# Fitting a nanobody to an archaeal DUF4258 protein

The starting design was a nanobody with no settled place on its target, a DUF4258 domain-containing protein from Archaea: the modelling could not say with confidence how the two fitted together. Every structure and outcome here is a computed prediction, with no measured affinity behind it.

The target, possibly one domain of the full protein: MWIEILLKKINRKNITITFSPHVFDRKEYWNLDLDKIEETIKLGKIFEKKCERPNKICFQRYFGKENITYIVITRFHKEFIEVKTTWPKKGR

The starting nanobody: QVQLQESGGGLVQPGGSLRLSCAASGRTSGTYFMSWFRQAPGKEREFVAVAYVSNGVTFYADSVQGRFTVSRDDAKNTVYLQMNSLKPEDTAVYYCAIFRRGSGGRFQPYWGQGTQVTVSS

Structure prediction before any mutation:
């Protein structure tokens, strides 16, 4: 599977995470939890329905304490992971 | 707290250049990225450029790509915006912002007061 091959080439736990410019155009993104976004990329599940070849990967992770799920759509680059968009949703 | 001071704005003819500076002082440790935004009359504030502190990655709004360059002097906690090939559409108040990792892992933005850039014949 192309996703597994990409994740073997790029260690998502130890790579720099950046945000694409359009994330900064919206004030709702400024209240997002950076730790949860990074944790979702590093430890979250792949949401394959929103992934696109060759390097667009969607991660999701449920945070039980707050009862929210973070969805993070990324693009993988050689030296960093770019967050294209992200949002929380209530529940699983 | 964090204090931001922009400078370098002014009046310039179309096709001209300006260089904006933003010096950050105070509690600047933990800065995640430094950025420029702008607000034209009657419009909402929009993103212009960002520089990430840890890896030097930069991003630009489509409307300025290839004309504007963001850079940093880490020793001075200063971010610059070199603006070339200026157009009347670039007329705006330009705001510097830094974003620090705050309590609870959230972005904590700090804004400058802005510097006016006017591009007119």
């Amino acid at each position: 599977m192309w996703i597994e091959i990409l994740l073997k080439k790029i260690n998502r736990k130890n790579i720099t995470i950046t945000f694409s410019p359009h994330v900064f155009d919206r004030k709702e993104y400024w209240n997002l939890d950076l730790d949860k976004i990074e944790e979702t990329i590093k430890l979250g599940k792949i949401f394959e329905k929103k992934c696109e070849r060759p390097n667009k990967i969607c991660f999701q992770r449920y945070f039980g304490k707050e009862n929210i799920t973070y969805i993070v759509i990324t693009r993988f680059h050689k030296e960093f992971i770019e967050v294209k968009t992200t949002w929380p949703k209530k529940g699983r | 707290q964090v204090q931001l001071q922009e400078s370098g704005g002014g009046l310039v003819q179309p096709g001209g250049s300006l260089r904006l500076s933003c010096a950050a002082s105070g509690r600047t440790s933990g800065t995640y990225f430094m950025s420029w935004f702008r607000q034209a009359p009657g419009k909402e504030r929009e993103f212009v450029a960002v520089a990430y502190v840890s890896n030097g990655v930069t991003f630009y709004a489509d409307s300025v790509q290839g004309r504007f360059t963001v850079s940093r002097d880490d020793a001075k906690n200063t971010v610059y915006l070199q603006m070339n090939s200026l157009k009347p559409e670039d007329t705006a108040v330009y705001y510097c912002a830094i974003f620090r990792r705050g309590s609870g892992g959230r972005f904590q933005p700090y804004w400058g007061q802005g510097t006016q850039v006017t591009v007119s014949s």

Residues are numbered sequentially along each chain, not by an antibody scheme. In each round, a script mutated the best design so far, called the reference, within its three binding loops, CDR1, CDR2 and CDR3.

## CDR2 and the glycines of CDR3

Round 1 tried Phe59Gln in CDR2, and predicted affinity was about the same. Trading an aromatic ring for a polar amide left the nanobody's placement as uncertain as before, and the starting design remained the reference.

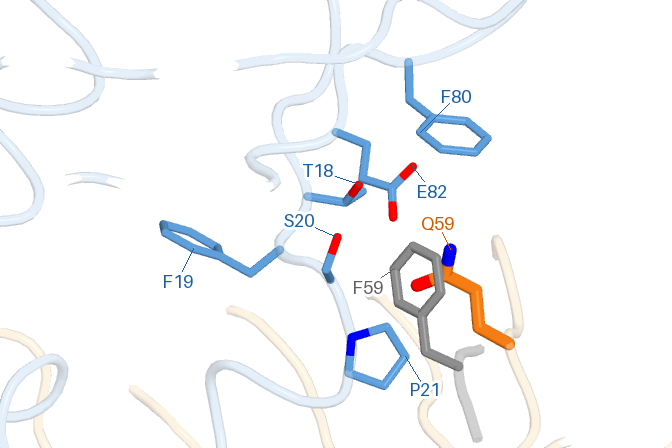
Phe59Gln near target Pro21, Phe80 and Glu82, with the old side chain in gray, the new one in orange and target residues in blue. The close-ups each come from a single predicted structure, whose polar contacts are dashed; the text counts only contacts that most of the models share.

Round 2 paired Val57Ile in CDR2 with Gly105Ser in CDR3, and the modelled interaction hardly changed in strength. This variant did have a readable pose. Ile57 rested against target Phe80, while Ser105 hydrogen-bonded to target Asp35 and made a backbone-to-backbone hydrogen bond with target Leu34. Plausible as these contacts looked, they brought no clear gain, and the pair was dropped.

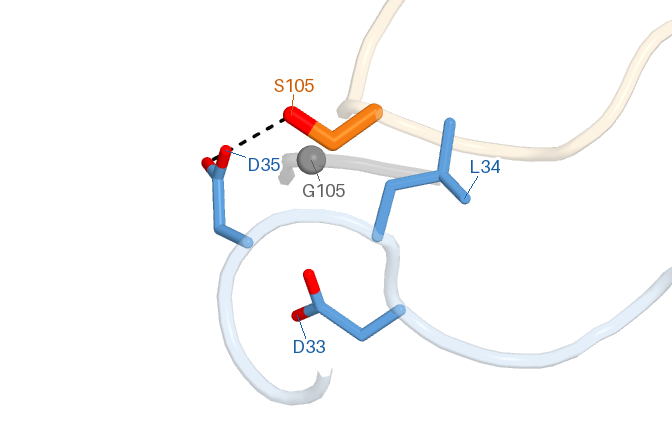
Gly105Ser beside target Asp33, Leu34 and Asp35.

In round 3, Tyr52Arg in CDR2 lowered predicted affinity. A flexible, positively charged chain had replaced a flat ring. Neither version could be placed reliably, so no particular contact explained the loss.

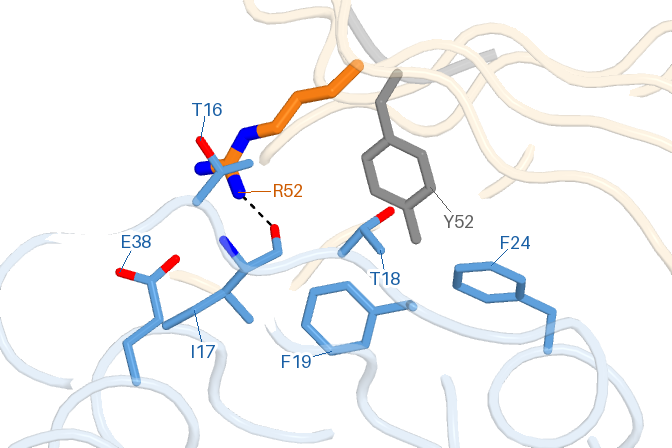
Tyr52Arg with target Thr18, Phe19, Phe24 and Glu38.

Round 4 put Tyr52Leu at the same position, and the modelled interaction got weaker. Again there was no trustworthy pose. Leucine is neutral, though, which suggested that losing tyrosine mattered apart from any added charge. Tyr52 stayed.

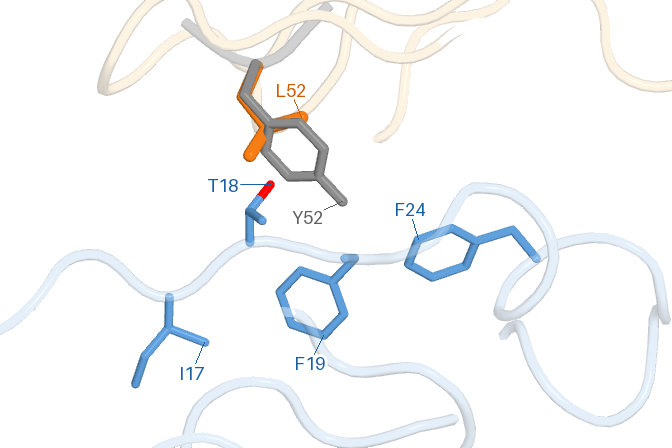
Tyr52Leu with target Ile17, Thr18, Phe19 and Phe24.

Round 5 combined Gly104Asn and Gly105Ser in CDR3, and predicted affinity was higher. The nanobody now had a defined pose. Ser105 lay against target Asp35 and hydrogen-bonded to it, while its backbone bonded to that of target Leu34. Asn104 had no consistent partner.

A small hydroxyl suits an aspartate neighbour, and replacing two flexible glycines may have steadied the loop. Neither mutation could claim the credit alone, particularly as Ser105 had made the same contacts in round 2 without a gain. Both were carried into the new reference.

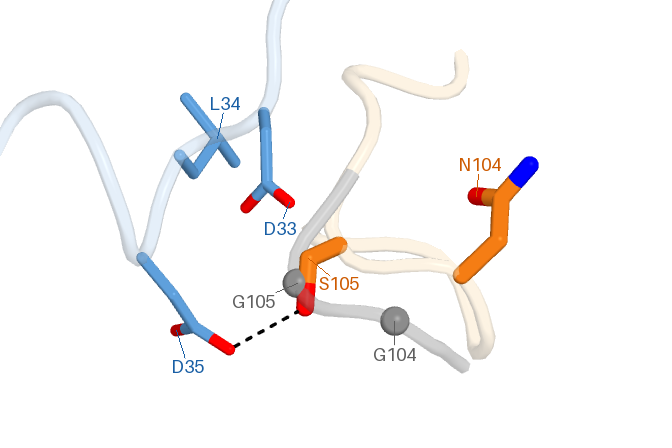
Gly104Asn and Gly105Ser alongside target Asp33, Leu34 and Asp35.

## Around the target's acidic patch and strand

Round 6 introduced Arg101Tyr in CDR3, which weakened the modelled interaction. In the reference, Arg101 leaned on target Leu34 and formed salt bridges with Asp35 and Glu38, two acidic residues on a target helix. Tyrosine has no positive charge to offer them, a likely reason the pose became uncertain. The arginine was retained.

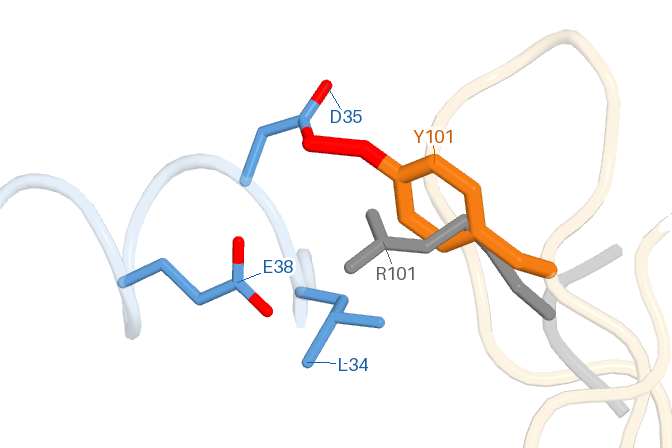
Arg101Tyr by target Leu34, Asp35 and Glu38.

With Ser54Ala in CDR2, round 7 left predicted affinity essentially level. Ser54 had only grazed target Thr16, and alanine made no lasting contact. A hydrogen bond from nanobody Tyr32 to target Glu38 also disappeared, apparently at little cost. The reference was unchanged.

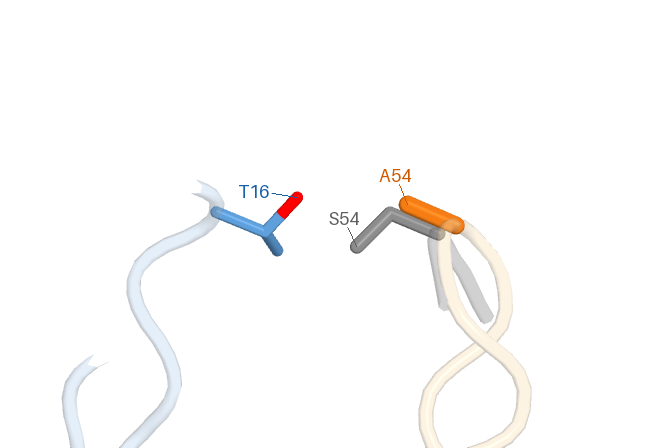
Ser54Ala near target Thr16.

Round 8 tested Arg101Asn, and predicted affinity fell. Asparagine can donate hydrogen bonds, but it is short and neutral and cannot replace the salt bridges to target Asp35 and Glu38. The variant had no dependable pose and was set aside. Polarity alone seemed insufficient here.

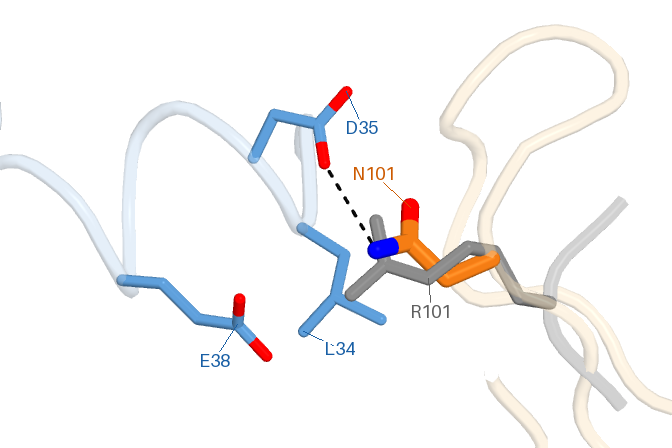
Arg101Asn by target Leu34, Asp35 and Glu38.

Round 9 applied Tyr52Leu to the current reference, and the modelled interaction was weaker. This time the tyrosine's role was visible: it lay across Thr18 and Phe19 on a target strand and hydrogen-bonded to the Phe19 backbone. Leucine is hydrophobic but has neither a flat ring nor a hydroxyl, which may be why the placement became unclear. It was not kept.

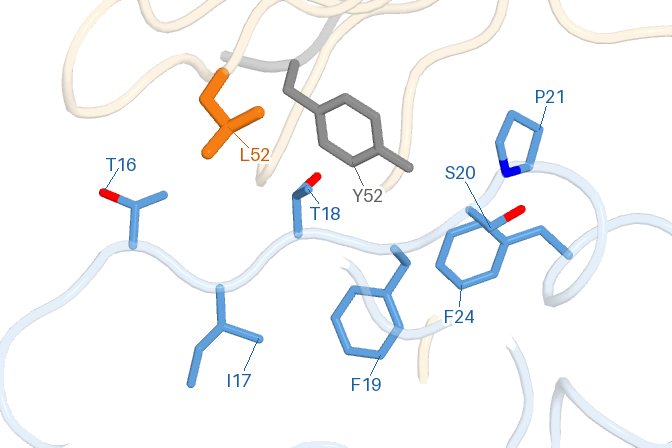
Tyr52Leu along target residues Thr16 to Pro21, with target Phe24 also shown.

## Along CDR3

In round 10, Gly102Ser raised predicted affinity, and this variant became the reference. The contacts did not explain the gain, since neither residue consistently touched the target. Serine allows fewer backbone shapes than glycine, so it may have helped to position neighbouring Arg101, but that remained conjecture.

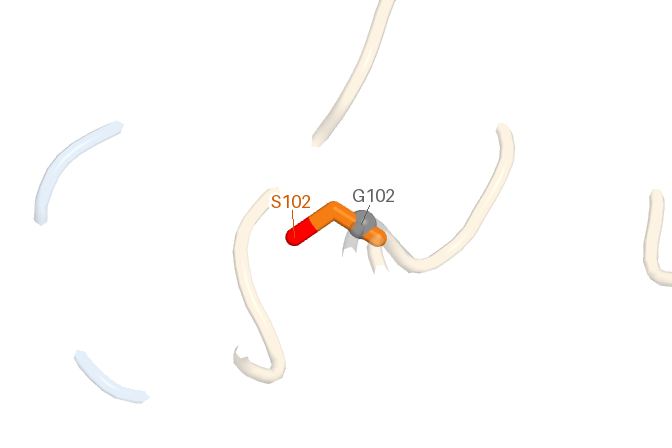
Gly102Ser, with no target residue close enough to be drawn.

Round 11 tried Arg101His, and predicted affinity was much lower. The well-defined pose vanished, and the mutation was discarded. Histidine is shorter than arginine and mostly uncharged at neutral pH, making it a poor partner for target Asp35 and Glu38. Together with the tyrosine and asparagine results, this pointed to a need for reach and positive charge.

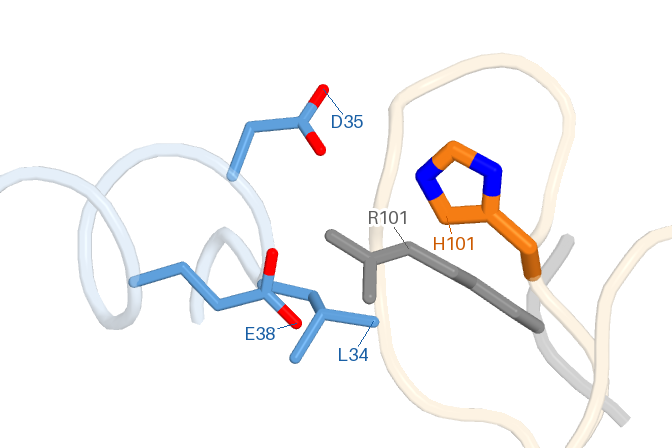
Arg101His by target Leu34, Asp35 and Glu38.

Ser105Val and Arg106Tyr came together in round 12, and the modelled interaction became far weaker. Arg106 had stretched along the target loop from Asn31 to Asp33, hydrogen-bonding to the Asn31 backbone and forming a salt bridge with Asp33. Tyrosine removed that charge, while valine removed the hydroxyl beside target Asp35. Either change could have unsettled the pose, which was no longer reliable. Neither was carried forward.

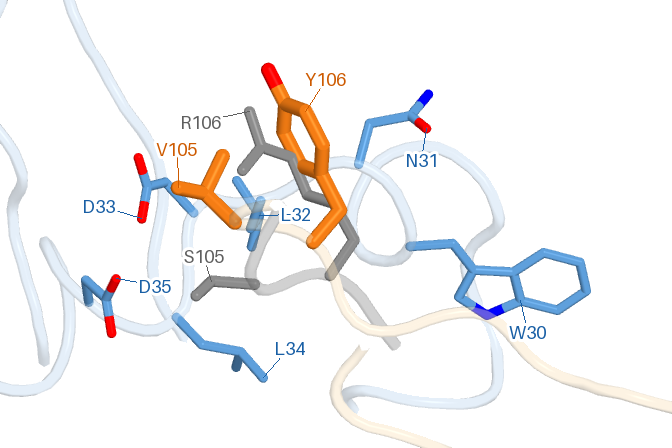
Ser105Val and Arg106Tyr beside target residues Trp30 to Asp35.

## The aromatic contacts and their neighbours

Round 13 combined Tyr52Trp with Ser105Thr, and predicted affinity dropped sharply. Both swaps preserved some chemistry while adding bulk. Tryptophan might not reproduce tyrosine's hydrogen bond to the target Phe19 backbone, and threonine's extra methyl might crowd the close approach to target Leu34 and Asp35. With two mutations and no clear pose, the cause stayed open, and the reference stood.

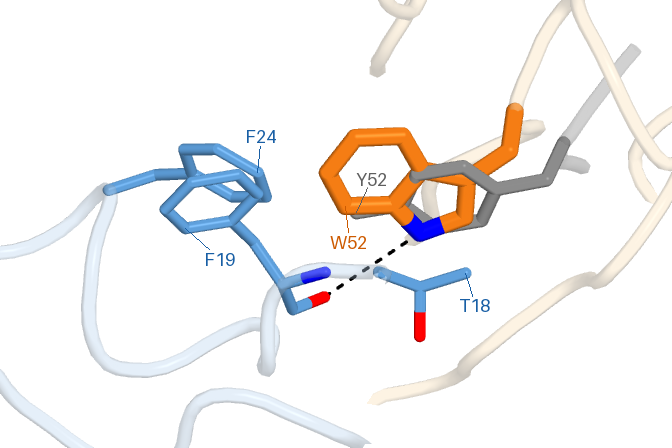
Tyr52Trp with target Thr18, Phe19 and Phe24.

Tyr52Met, alone in round 14, made the modelled interaction much weaker. Methionine can mould itself to hydrophobic surfaces, but it offered target Thr18 and Phe19 no ring or hydroxyl, and the nanobody could not be placed with confidence. The strand appeared to prefer tyrosine's combination of shape and hydrogen bonding, and Tyr52 remained.

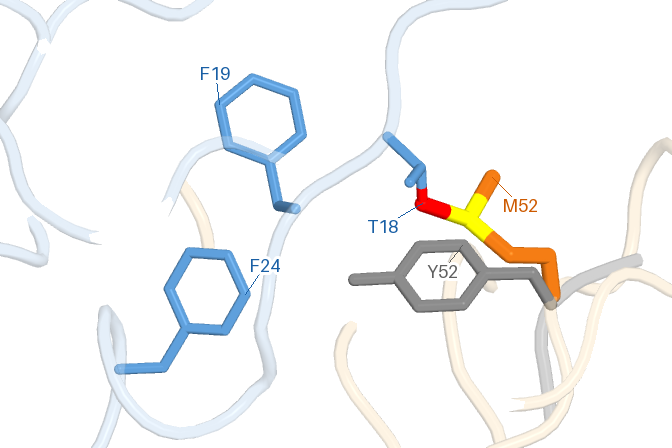
Tyr52Met with target Thr18, Phe19 and Phe24.

Round 15 brought Phe33Trp in CDR1 and Phe107Trp in CDR3, and predicted affinity was lower. Phe107 had nestled among target Phe19, Val23, Phe24, Trp30 and Leu34, whereas Trp107 lost touch with Val23 and Trp30. Trp33 kept the contact with target Phe24 and also reached Pro21, but nanobody Phe47, in the framework, came away from Phe24. The larger rings may have disturbed an already snug hydrophobic fit, though their effects could not be separated. Both were rejected.

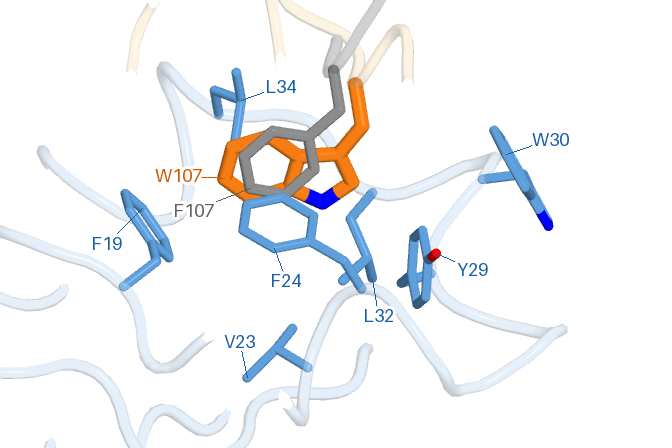
Phe107Trp among target Phe19, Val23, Phe24, Trp30 and Leu34.

In round 16, Tyr52Gln and Arg106Leu left the modelled interaction far weaker. One removed the ring lying on target Thr18 and Phe19, and the other removed the charge paired with target Asp33. No convincing pose emerged, and the pair was dropped. The result fitted the earlier losses involving these positions without showing which mattered more.

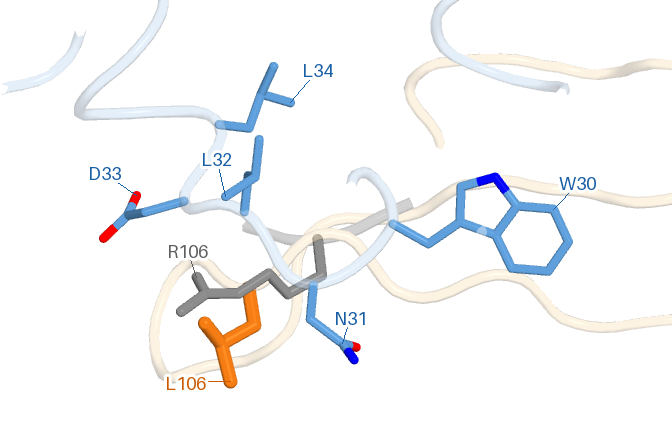
Arg106Leu beside target residues Trp30 to Leu34.

Round 17 tried Tyr32Leu in CDR1, and the modelled interaction got stronger. In the reference, Tyr32 rested on target Phe19, while the smaller leucine only brushed target Leu34. Elsewhere, nanobody Ser105 gained a hydrogen bond to the backbone of target Asp35. Less bulk in CDR1 may have let CDR3 settle more closely, making the benefit indirect. Leu32 joined the reference.

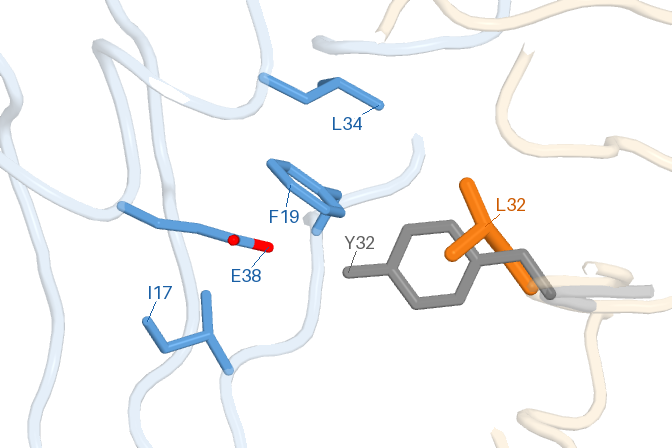
Tyr32Leu with target Ile17, Phe19, Leu34 and Glu38.

Round 18 made Phe59His in CDR2, and predicted affinity was far lower. Phe59 had sat against target Pro21 and Glu82, but histidine met target Phe80 instead. Nanobody Tyr52 shifted along the target, giving up its packing and hydrogen bond at Phe19 for contact with Thr16 and a bond to the Ile17 backbone. Nanobody Phe33 picked up target Phe19, while nanobody Phe99 lost target Trp30.

The more polar ring seemed to have shifted the wider interface, and it was not kept. Glutamine may have been tolerated here in round 1 because there was not yet a settled pose to disturb.

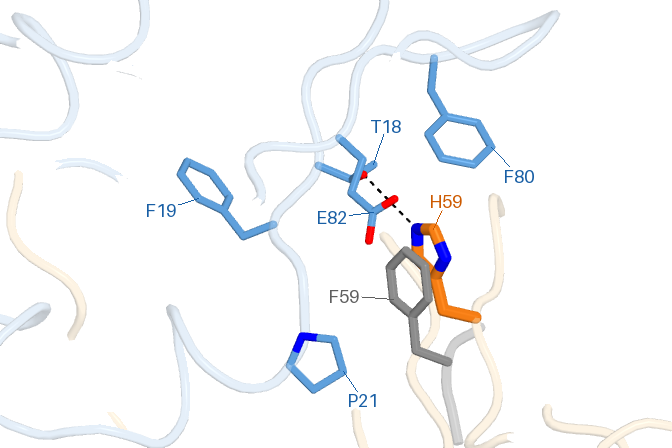
Phe59His near target Phe19, Pro21, Phe80 and Glu82.

## The whole interface

The best design was the reference from round 17, carrying Tyr32Leu, Gly102Ser, Gly104Asn and Gly105Ser. Its predicted affinity was far higher than the starting design's, although its interface was modelled with only moderate confidence.

Its sequence: QVQLQESGGGLVQPGGSLRLSCAASGRTSGTLFMSWFRQAPGKEREFVAVAYVSNGVTFYADSVQGRFTVSRDDAKNTVYLQMNSLKPEDTAVYYCAIFRRSSNSRFQPYWGQGTQVTVSS

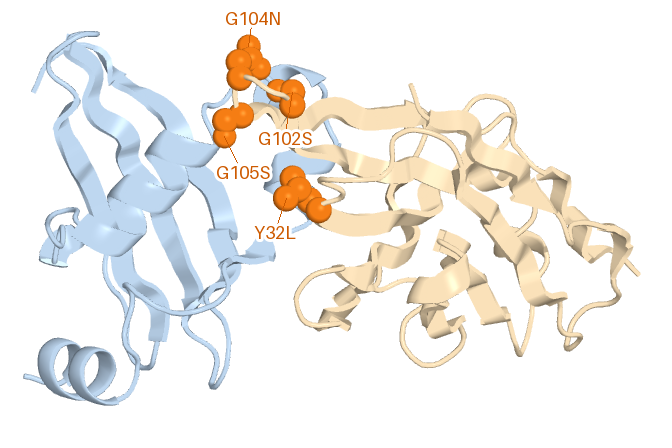
The final complex, with the target in pale blue, the nanobody in pale orange and the side chains of Tyr32Leu, Gly102Ser, Gly104Asn and Gly105Ser as orange spheres.

The predictions favored a binder that covered the target's hydrophobic surface with aromatic rings. Nanobody Phe107 sat at the centre, with Phe33, Phe99 and framework residues Phe37, Phe47 and Trp111 gathered around target Phe24 and Trp30. Beside them, the target strand was best served by tyrosine at binder position 52, offering both a ring and a hydrogen bond, with phenylalanine at 59 against target Pro21.

At the acidic patch, the models favored long, positive side chains: Arg101 for target Asp35 and Glu38, and probably Arg106 for target Asp33, though Arg106 was only changed in pairs. A small serine at binder position 105 suited the close backbone contact. Leucine at 32 and serine at 102 helped despite little or no direct contact, so positions next to the interface also deserve attention.

The changes to avoid, by these predictions, were replacing Tyr52, removing the charge at 101 and putting histidine at 59. Paired mutations also argued, less directly, against branched side chains at 105, neutral ones at 106, and enlarging both Phe33 and Phe107 to tryptophan.